# An antibody Fv against a Verrucomicrobiales S1-like domain

The target is an S1-like domain-containing protein from Verrucomicrobiales.

Target sequence: MFDDPPVRTIATIEKPVGPNLYHAALPNGKIVIAHLSKPLLEEQTTFEAGQQVHVELTPYDFDTARIMRLA

Starting Fv, numbered sequentially along each chain: VH: QVQLQESGPGLVKPSETLSLTCTVSGGSIDGVKYSWIRQPPGKGLEWIGYILNNGRTVYNPSLKSRVTISVDTAKNQFSLNLNSVTAADTAVYYCARRAQESDLKKRTATIKVVWGQGTPVTVSS VL: DIVMTQSPLSLPVTPGEPASMSCRSSQSLVDDDGITFLDWYLQKPGQSPQLLIYLNSLRASGVSDRFSGSGSGTNFTLKISRVEAEDVGVYYCMQILYRPYTFGPGTKVDIK

This is the structural model for those sequences.
């Protein structure tokens, strides 16, 4: 398990794709898979296309980005 | 578009070192895991380990004392060394690349895992 | 190590009919954020494995919508809504939450 600090940025929600999962666009235009953080999951938060959210990415974690909160 | 190809000797003597190389063509080098997986004849799949571009490795504990995985980003290659082989190490060896990829026209993302064709290795006198 | 089991080990199928297979894990594959780290692979005869389903329910690029994955916790199902001849092969589930990553023993799908 690697403990590098996460990169933080703002992403734009494209669409939902599964339980608590979205496609989201990063500022460079790359589309990533993003999931709700635990607090958002517990609140049953949903997002709509076009909303901007704060996300965390690890430098070497390329499966999903973590959605922290509405920007 | 991304292609992987294993290379190395198909026959290795017991107690010697098995050495394989996987050559990667295409694709981004960032945010990727490069794995080795093996499949003994007629049996299931066993994960050996992975390496990241920065050289960080994770190995299956059952093999950890004997295995080394390395990467040469300049050559787009990663390699497997397995020391002190026995007949139990006879298998088809696969390399694989796991990455998240975007489709900018569809505005979608997916996980893509590309495997090499596999290279059979026999450990025999 | 997480032990993965699959049933049935052999699954004879008839083209045009549905098929279903199960995978079980010895521990939950759900992380703290509720994400399920379970993949499905198909290894067709004489070929390398190919990814079908990742994160339990998402289809990989180019995979037919005849395939669907579902389940939660320790019990997972792969379904084929209408079997085609090209679906023959061995289906493996794989967990990638805990190291070492482990595969199930496979379900071999053959035409009757």
């Amino acid at each position: 398990m690697f403990d590098d600090p996460p990169v933080r940025t703002i992403a734009t929600i494209e669409k939902p794709v599964g339980p608590n999962l979205y496609h989201a666009a990063l500022p460079n235009g790359k589309i990533v898979i993003a999931h709700l953080s635990k607090p958002l999951l517990e609140e049953q938060t949903t997002f709509e296309a076009g909303q901007q959210v704060h996300v965390e990415l690890t430098p070497y974690d390329f499966d999903t980005a973590r959605i922290m909160r509405l920007a | 578009q991304v292609q992987l190809q294993e290379s190395g000797p198909g026959l290795v003597k017991p107690s010697e070192t098995l050495s394989l190389t996987c050559t990667v063509s295409g694709g981004s080098i960032d945010g990727v895991k490069y794995s080795w997986i093996r499949q003994p004849p007629g049996k299931g799949l066993e994960w050996i380990g992975y390496i990241l571009n920065n050289g960080r490795t994770v190995y299956n504990p059952s093999l950890k004392s004997r295995v080394t995985i390395s990467v040469d980003t300049a050559k787009n290659q990663f390699s497997l060394n397995l020391n002190s082989v026995t007949a139990a190490d006879t298998a088809v060896y696969y390399c694989a690349r796991r990455a998240q990829e975007s489709d900018l026209k569809k505005r979608t993302a997916t996980i893509k895992v590309v495997w090499g064709q596999g290279t059979p290795v026999t450990v025999s006198s | 190590d997480i032990v993965m089991t699959q049933s049935p080990l052999s699954l004879p199928v008839t083209p045009g009919e549905p098929a279903s297979m199960s995978c079980r894990s010895s521990q939950s594959l759900v992380d703290d954020d509720g994400i399920t780290f379970l993949d499905w692979y198909l290894q067709k005869p004489g070929q390398s494995p190919q990814l079908l389903i990742y994160l339990n329910s998402l289809r990989a690029s180019g995979v037919s919508d005849r395939f669907s994955g579902s389940g939660s916790g320790t019990n997972f199902t792969l379904k084929i809504s209408r079997v085609e001849a090209e679906d023959v092969g061995v289906y493996y589930c794989m967990q990638i939450l805990y190291r070492p990553y482990t595969f199930g023993p496979g379900t071999k799908v053959d035409i009757k």

All structures and outcomes here are computed predictions, not measurements, and real binding may differ.

## The CDR3 loops and their surroundings

The first trial makes light-chain I96R in CDR-L3, where isoleucine grazes target D63. Modeling suggests that the binder loses affinity relative to the start. The arginine forms a salt bridge with D63, but this may not repay the cost of stripping water from two charges.

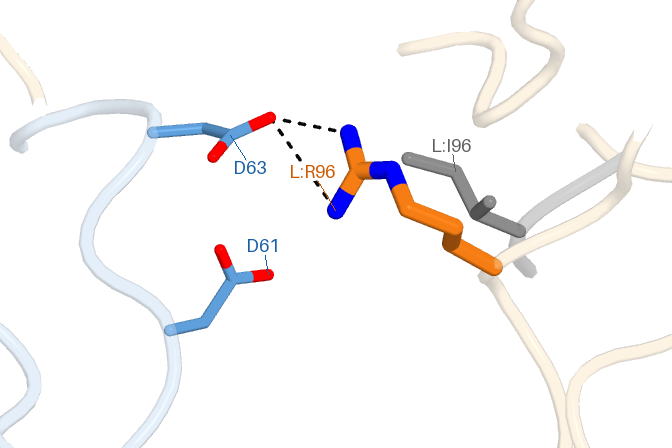
Light-chain I96R, with the old side chain gray, the new one orange, and target D61 and D63 blue. These views use one predicted model apiece and draw its polar contacts as dashes; only those that persist from model to model count as bonds in the text.

Heavy-chain L104I changes a CDR-H3 leucine that brushes target G29, K30 and I31. The takeaway is that predicted binding holds steady. Isoleucine rests against G29, apparently an even exchange between similar side chains, and is not kept.

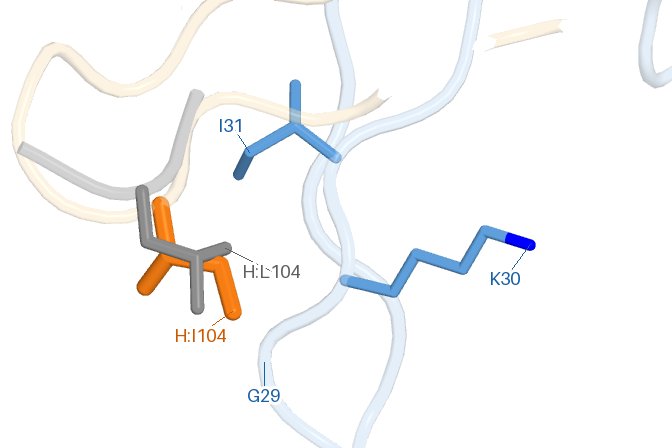
Heavy-chain L104I with target G29, K30 and I31.

Heavy-chain A109P replaces an alanine that nestles against target I31 and V32 and hydrogen-bonds through its backbone to target H23. Per the model, binding moves sharply downward. No reliable pose emerges; proline lacks an amide hydrogen and restricts the backbone, either of which could disturb CDR-H3.

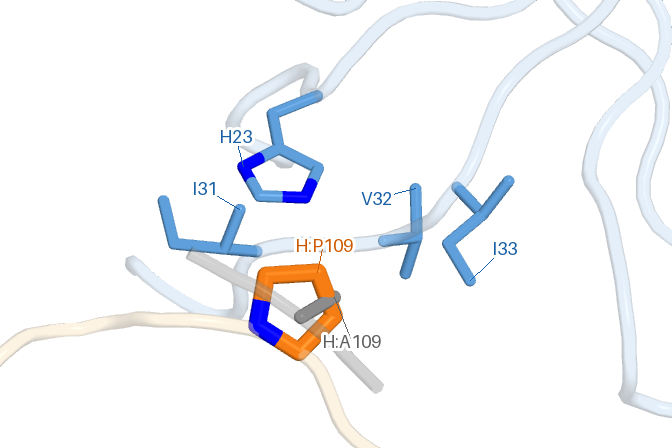
Heavy-chain A109P with target H23, I31, V32 and I33.

Heavy-chain S102M alters a serine that lies against target I31 and hydrogen-bonds to its backbone. The variant is expected to bind far worse. The model cannot place it confidently, perhaps because methionine removes the hydroxyl and needs more room.

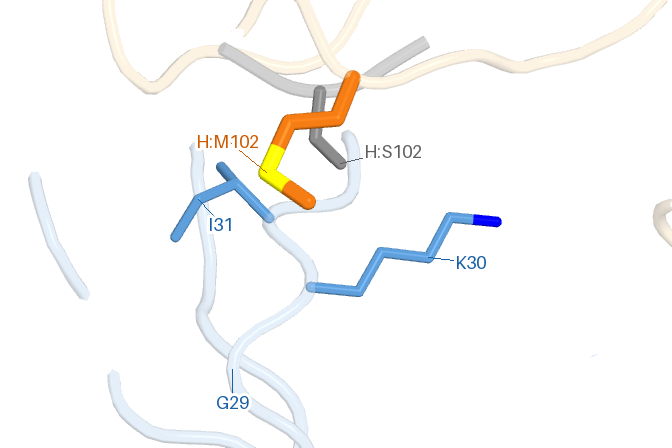
Heavy-chain S102M with target G29, K30 and I31.

The next trial combines heavy-chain V32D, T57S and T108N with light-chain Y54K. The valine and first threonine skim target F62 and F2, respectively, while the second threonine meets target H23 and the framework tyrosine meets target I33. Together they appear to impair modeled binding severely. No dependable pose results. Putting charges beside hydrophobic residues may be costly, but no single substitution can be blamed.

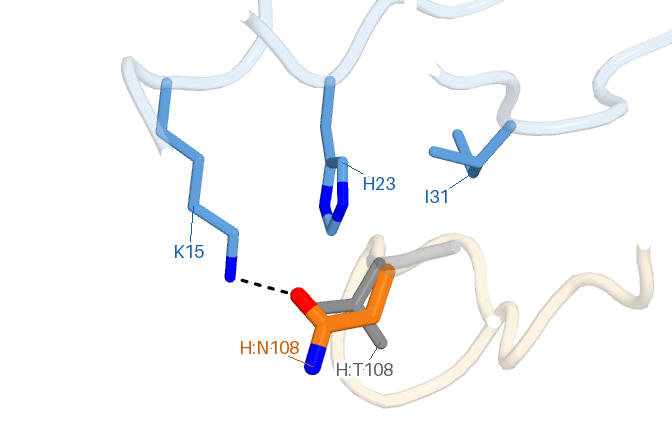
Heavy-chain T108N with target K15, H23 and I31.

## The light-chain flank

Still working from the start, light-chain S57L replaces a CDR-L2 serine that just reaches target P19. The predicted interaction benefits, making this the best design so far. Leucine covers P19, probably supplying the nonpolar surface that suits a proline ring. Light-chain D33 also settles against target R66, though it does so with I96R and L104I too.

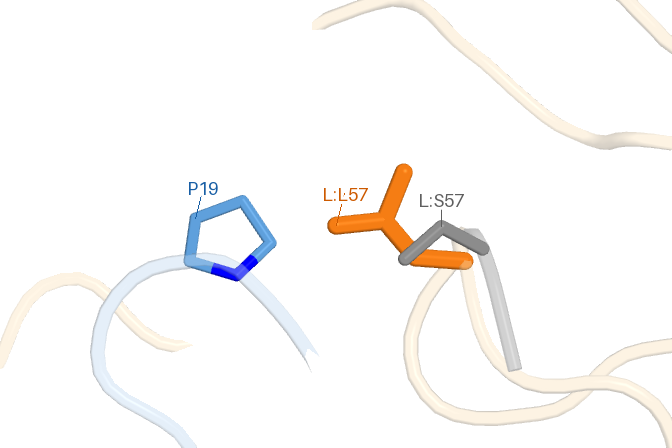
Light-chain S57L with target P19.

With S57L carried forward, light-chain F37I removes a CDR-L1 ring that grazes target D63. Modeling suggests that the binder retains its affinity. Isoleucine makes no lasting target contact, implying that the ring adds little, and the substitution is not adopted.

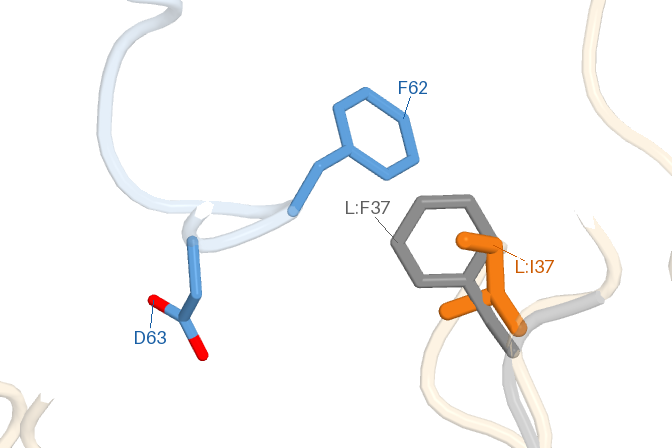
Light-chain F37I with target F62 and D63.

## The CDR1 and CDR2 loops

Heavy-chain Y50K replaces a CDR-H2 tyrosine in faint contact with target F2. The upshot is that predicted binding deteriorates. Lysine finds no steady partner, heavy-chain L52 loses its packing against target Y60, and heavy-chain R56 and V58 lose theirs against F2. Heavy-chain K33 gains contacts with target D61 and D63, apparently too little compensation. The tyrosine may hold its neighbors in place.

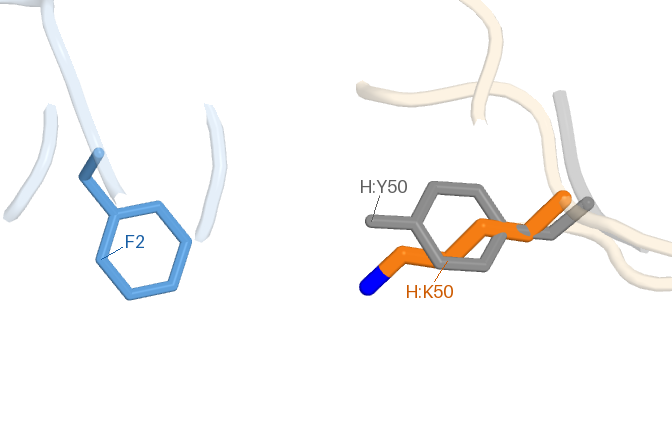
Heavy-chain Y50K with target F2.

Heavy-chain V32S, L52I, R98I and T110Y come together. The leucine lies against target F2 and Y60, the arginine pairs with target D63, and the valine and threonine brush target F62 and I33, respectively. Per the model, binding moves downward from the best design so far. None of the new residues holds a target contact, and heavy-chain V58 leaves F2. The lost aromatic packing and salt bridge are both plausible causes.

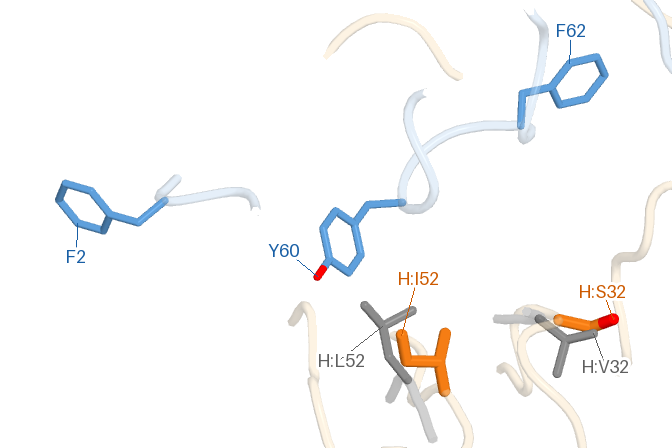
Heavy-chain L52I and V32S with target F2, Y60 and F62.

Light-chain L57T revisits the leucine covering target P19. This variant is expected to bind worse. Threonine makes no stable contact; like the original serine, it seems too short and polar to cover the ring.

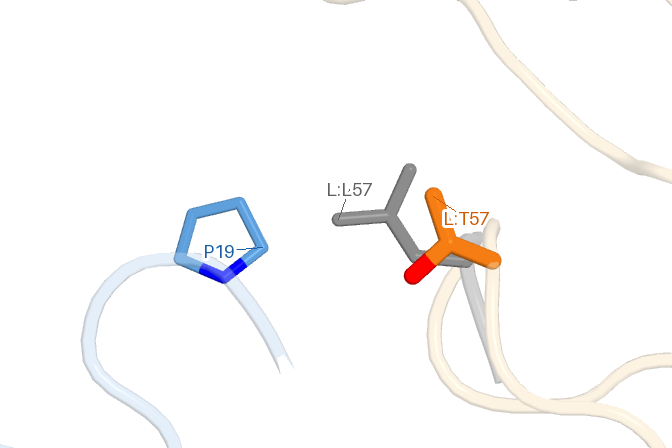
Light-chain L57T with target P19.

Heavy-chain G31D adds a side chain in CDR-H1, where glycine scarcely reaches target F62. It appears to improve modeled binding and is carried forward. Aspartate leans against F62, and light-chain D33 gains a hydrogen bond to target H35, while heavy-chain L52 slips off target F2. The added surface against F62 may explain the gain.

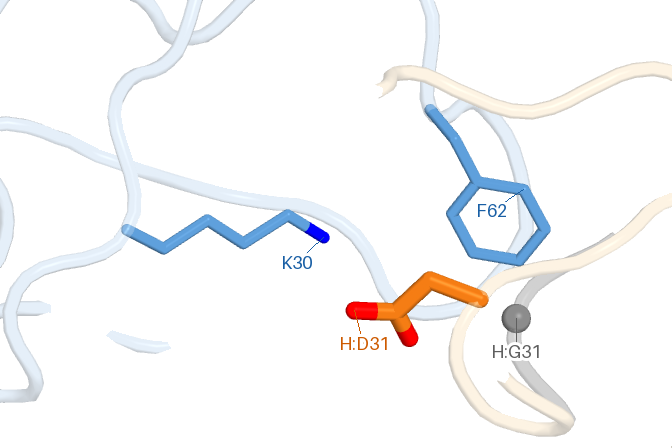
Heavy-chain G31D with target K30 and F62.

Light-chain F37K returns to the phenylalanine beside target D63. The predicted interaction is essentially unaffected, so phenylalanine stays. Lysine forms a salt bridge with target D61, but with three quite different side chains faring alike, this position seems to matter little.

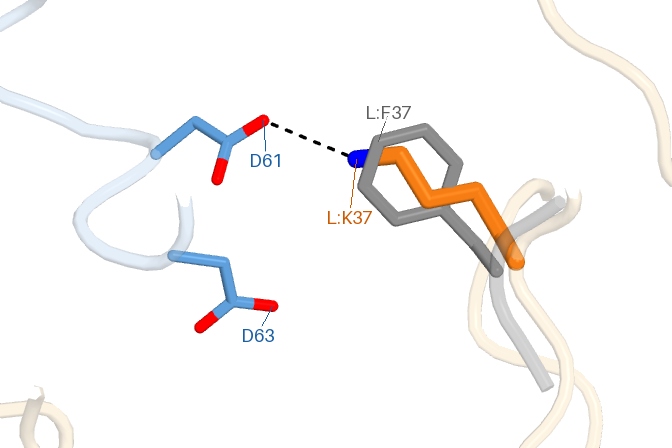
Light-chain F37K with target D61 and D63.

## CDR-H3 and CDR-L1 along the target's strands

Heavy-chain A109P is now tried on the design carrying S57L and G31D, again replacing the alanine that contacts target H23, I31 and V32. Modeling suggests a large loss of affinity. Proline touches all three plus target I33, but the backbone hydrogen bond to H23 disappears, as do those from heavy-chain Q100 to the backbone of target I33 and F62. Extra packing apparently cannot make up for a disturbed loop.

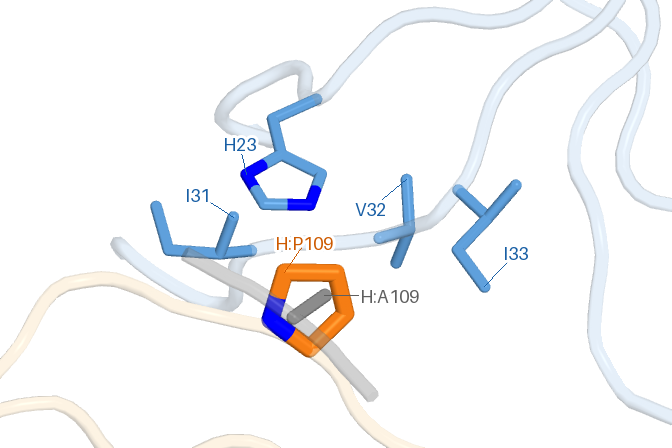
Heavy-chain A109P with target H23, I31, V32 and I33.

Another trial joins heavy-chain R56V and Q100Y with light-chain D33T and L55M. The arginine touches target F2 and pairs with target D4. The glutamine lies against target V32 and I33 and hydrogen-bonds to the target backbone at I33, F62 and D63. The aspartate engages target H35, S37, K38 and R66, while the leucine has no steady partner. The takeaway is that predicted binding deteriorates greatly. No trustworthy pose remains, so lost salt bridges and crowding by tyrosine are only candidate explanations.

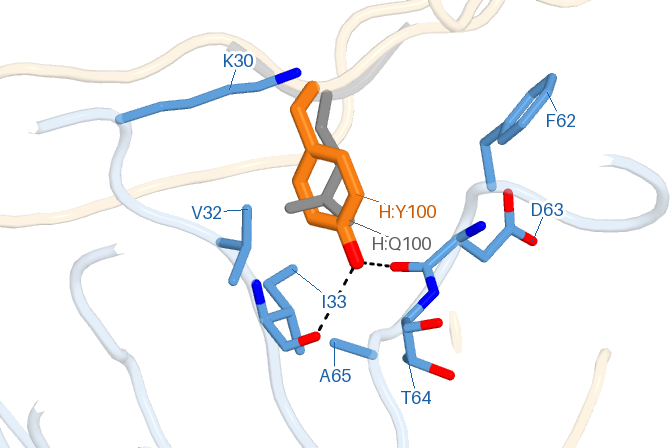
Heavy-chain Q100Y with target residues including V32, I33, F62 and D63.

Heavy-chain Q100L and L104I are next combined with light-chain L29V and I35V. Besides that same glutamine, they replace a heavy-chain leucine skimming target G29 and I31, a light-chain leucine with no steady contact, and an isoleucine against target H35. Per the model, binding moves upward, and all four enter the best design so far.

Heavy-chain L100 gives up the hydrogen bonds but nestles among target V32, I33 and F62. Heavy-chain I104 meets G29, while light-chain V35 keeps H35 and light-chain V29 stays clear. Heavy-chain I111 shifts from I33 to F62, and heavy-chain K33 reaches both F62 and the backbone of target Y60. Better hydrophobic enclosure of F62 is a plausible reason, though the credit belongs to the set.

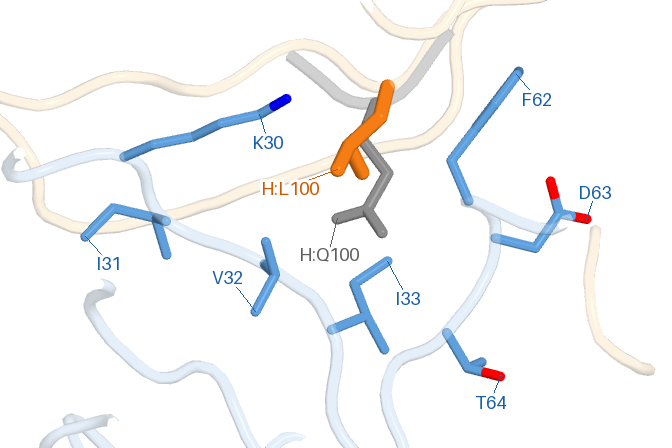
Heavy-chain Q100L with target residues including V32, I33 and F62.

Heavy-chain K33R and A99G follow, with light-chain V29L and V35Y. The lysine holds target Y60 and F62, the alanine grazes F62, and of the valines only light-chain V35 has a steady partner, target H35. The variant is expected to bind far worse. Arginine pairs with target D61 and D63, and tyrosine contacts target N20, L21, H35 and L36. However, heavy-chain positions 33, 100 and 111 all release F62, and light-chain L55 leaves target T64. Uncovering F62 probably outweighs the additions.

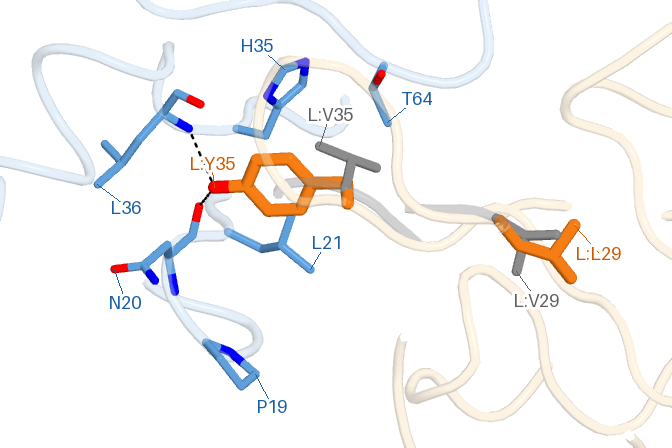
Light-chain V35Y and V29L with target residues including N20, L21, H35 and L36.

Light-chain D32E lengthens a CDR-L1 aspartate that brushes target K38. It appears to have little effect on modeled binding and is not kept. Glutamate forms a salt bridge with target R66, perhaps redundantly, since light-chain D33 already pairs with it.

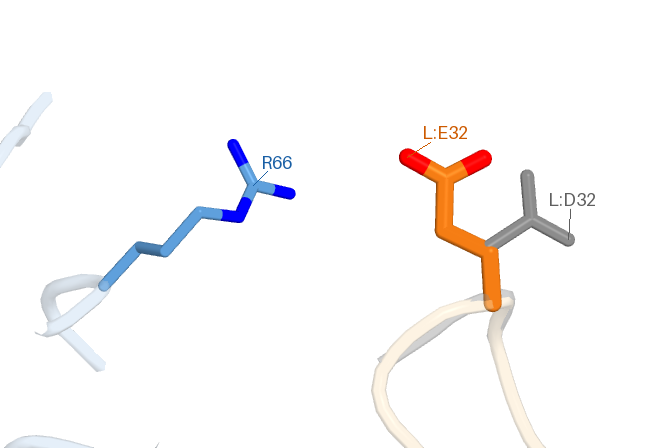
Light-chain D32E with target R66.

Heavy-chain S102K replaces the serine hydrogen-bonded to the backbone of target I31. The predicted interaction suffers badly. The model finds no convincing pose, suggesting, as with methionine, that a long side chain does not fit here.

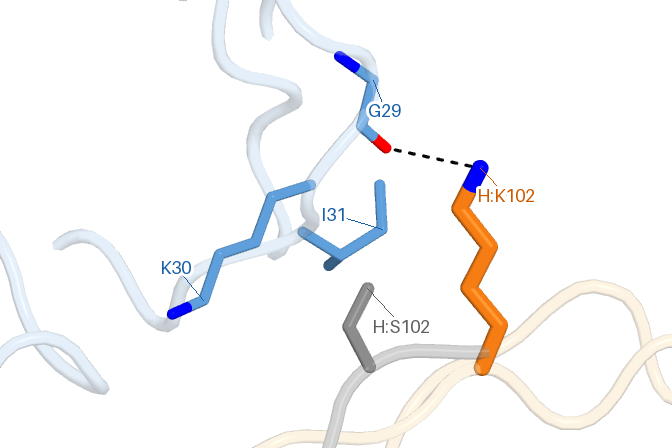
Heavy-chain S102K with target G29, K30 and I31.

## The whole interface

The best design overall carries heavy-chain G31D, Q100L and L104I and light-chain L29V, I35V and S57L. It is predicted to bind far better than the start, with a confidently modeled interface.

Final sequence: VH: QVQLQESGPGLVKPSETLSLTCTVSGGSIDDVKYSWIRQPPGKGLEWIGYILNNGRTVYNPSLKSRVTISVDTAKNQFSLNLNSVTAADTAVYYCARRALESDIKKRTATIKVVWGQGTPVTVSS VL: DIVMTQSPLSLPVTPGEPASMSCRSSQSVVDDDGVTFLDWYLQKPGQSPQLLIYLNLLRASGVSDRFSGSGSGTNFTLKISRVEAEDVGVYYCMQILYRPYTFGPGTKVDIK

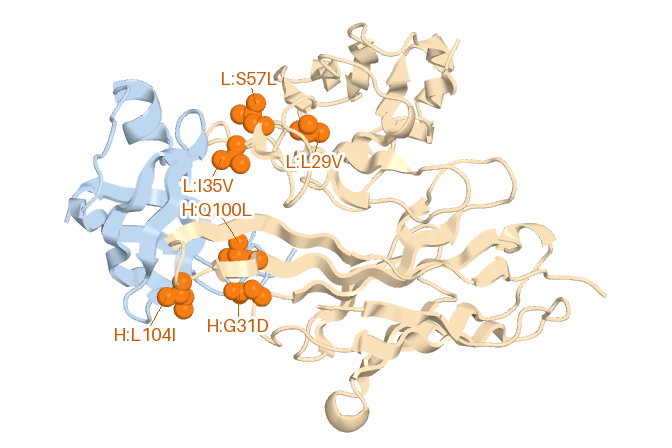
The final complex, with the target pale blue, the binder pale orange and side chains that differ from the start as orange spheres.

The predictions favor a CDR-H3 fitted closely to target H23 and I31 through I33, with a small hydrogen-bonding serine at heavy-chain 102 and alanine's backbone at heavy-chain 109. They also favor surrounding target F62 with hydrophobic heavy-chain L100 and I111, supported by heavy-chain K33 and D31; in the final model, that aspartate also pairs with target K30.

On the flanks, the model prefers leucine at light-chain 57 against target P19, and an aromatic heavy-chain Y50 alongside the CDR-H2 packing on target F2 and Y60. The favored designs keep salt bridges from heavy-chain R56 and R98 and light-chain D33 to target D4, D63 and R66, respectively, although none is tested alone.

The predictions argue against proline at heavy-chain 109, long side chains at heavy-chain 102, and trading hydrophobic packing for extra salt bridges.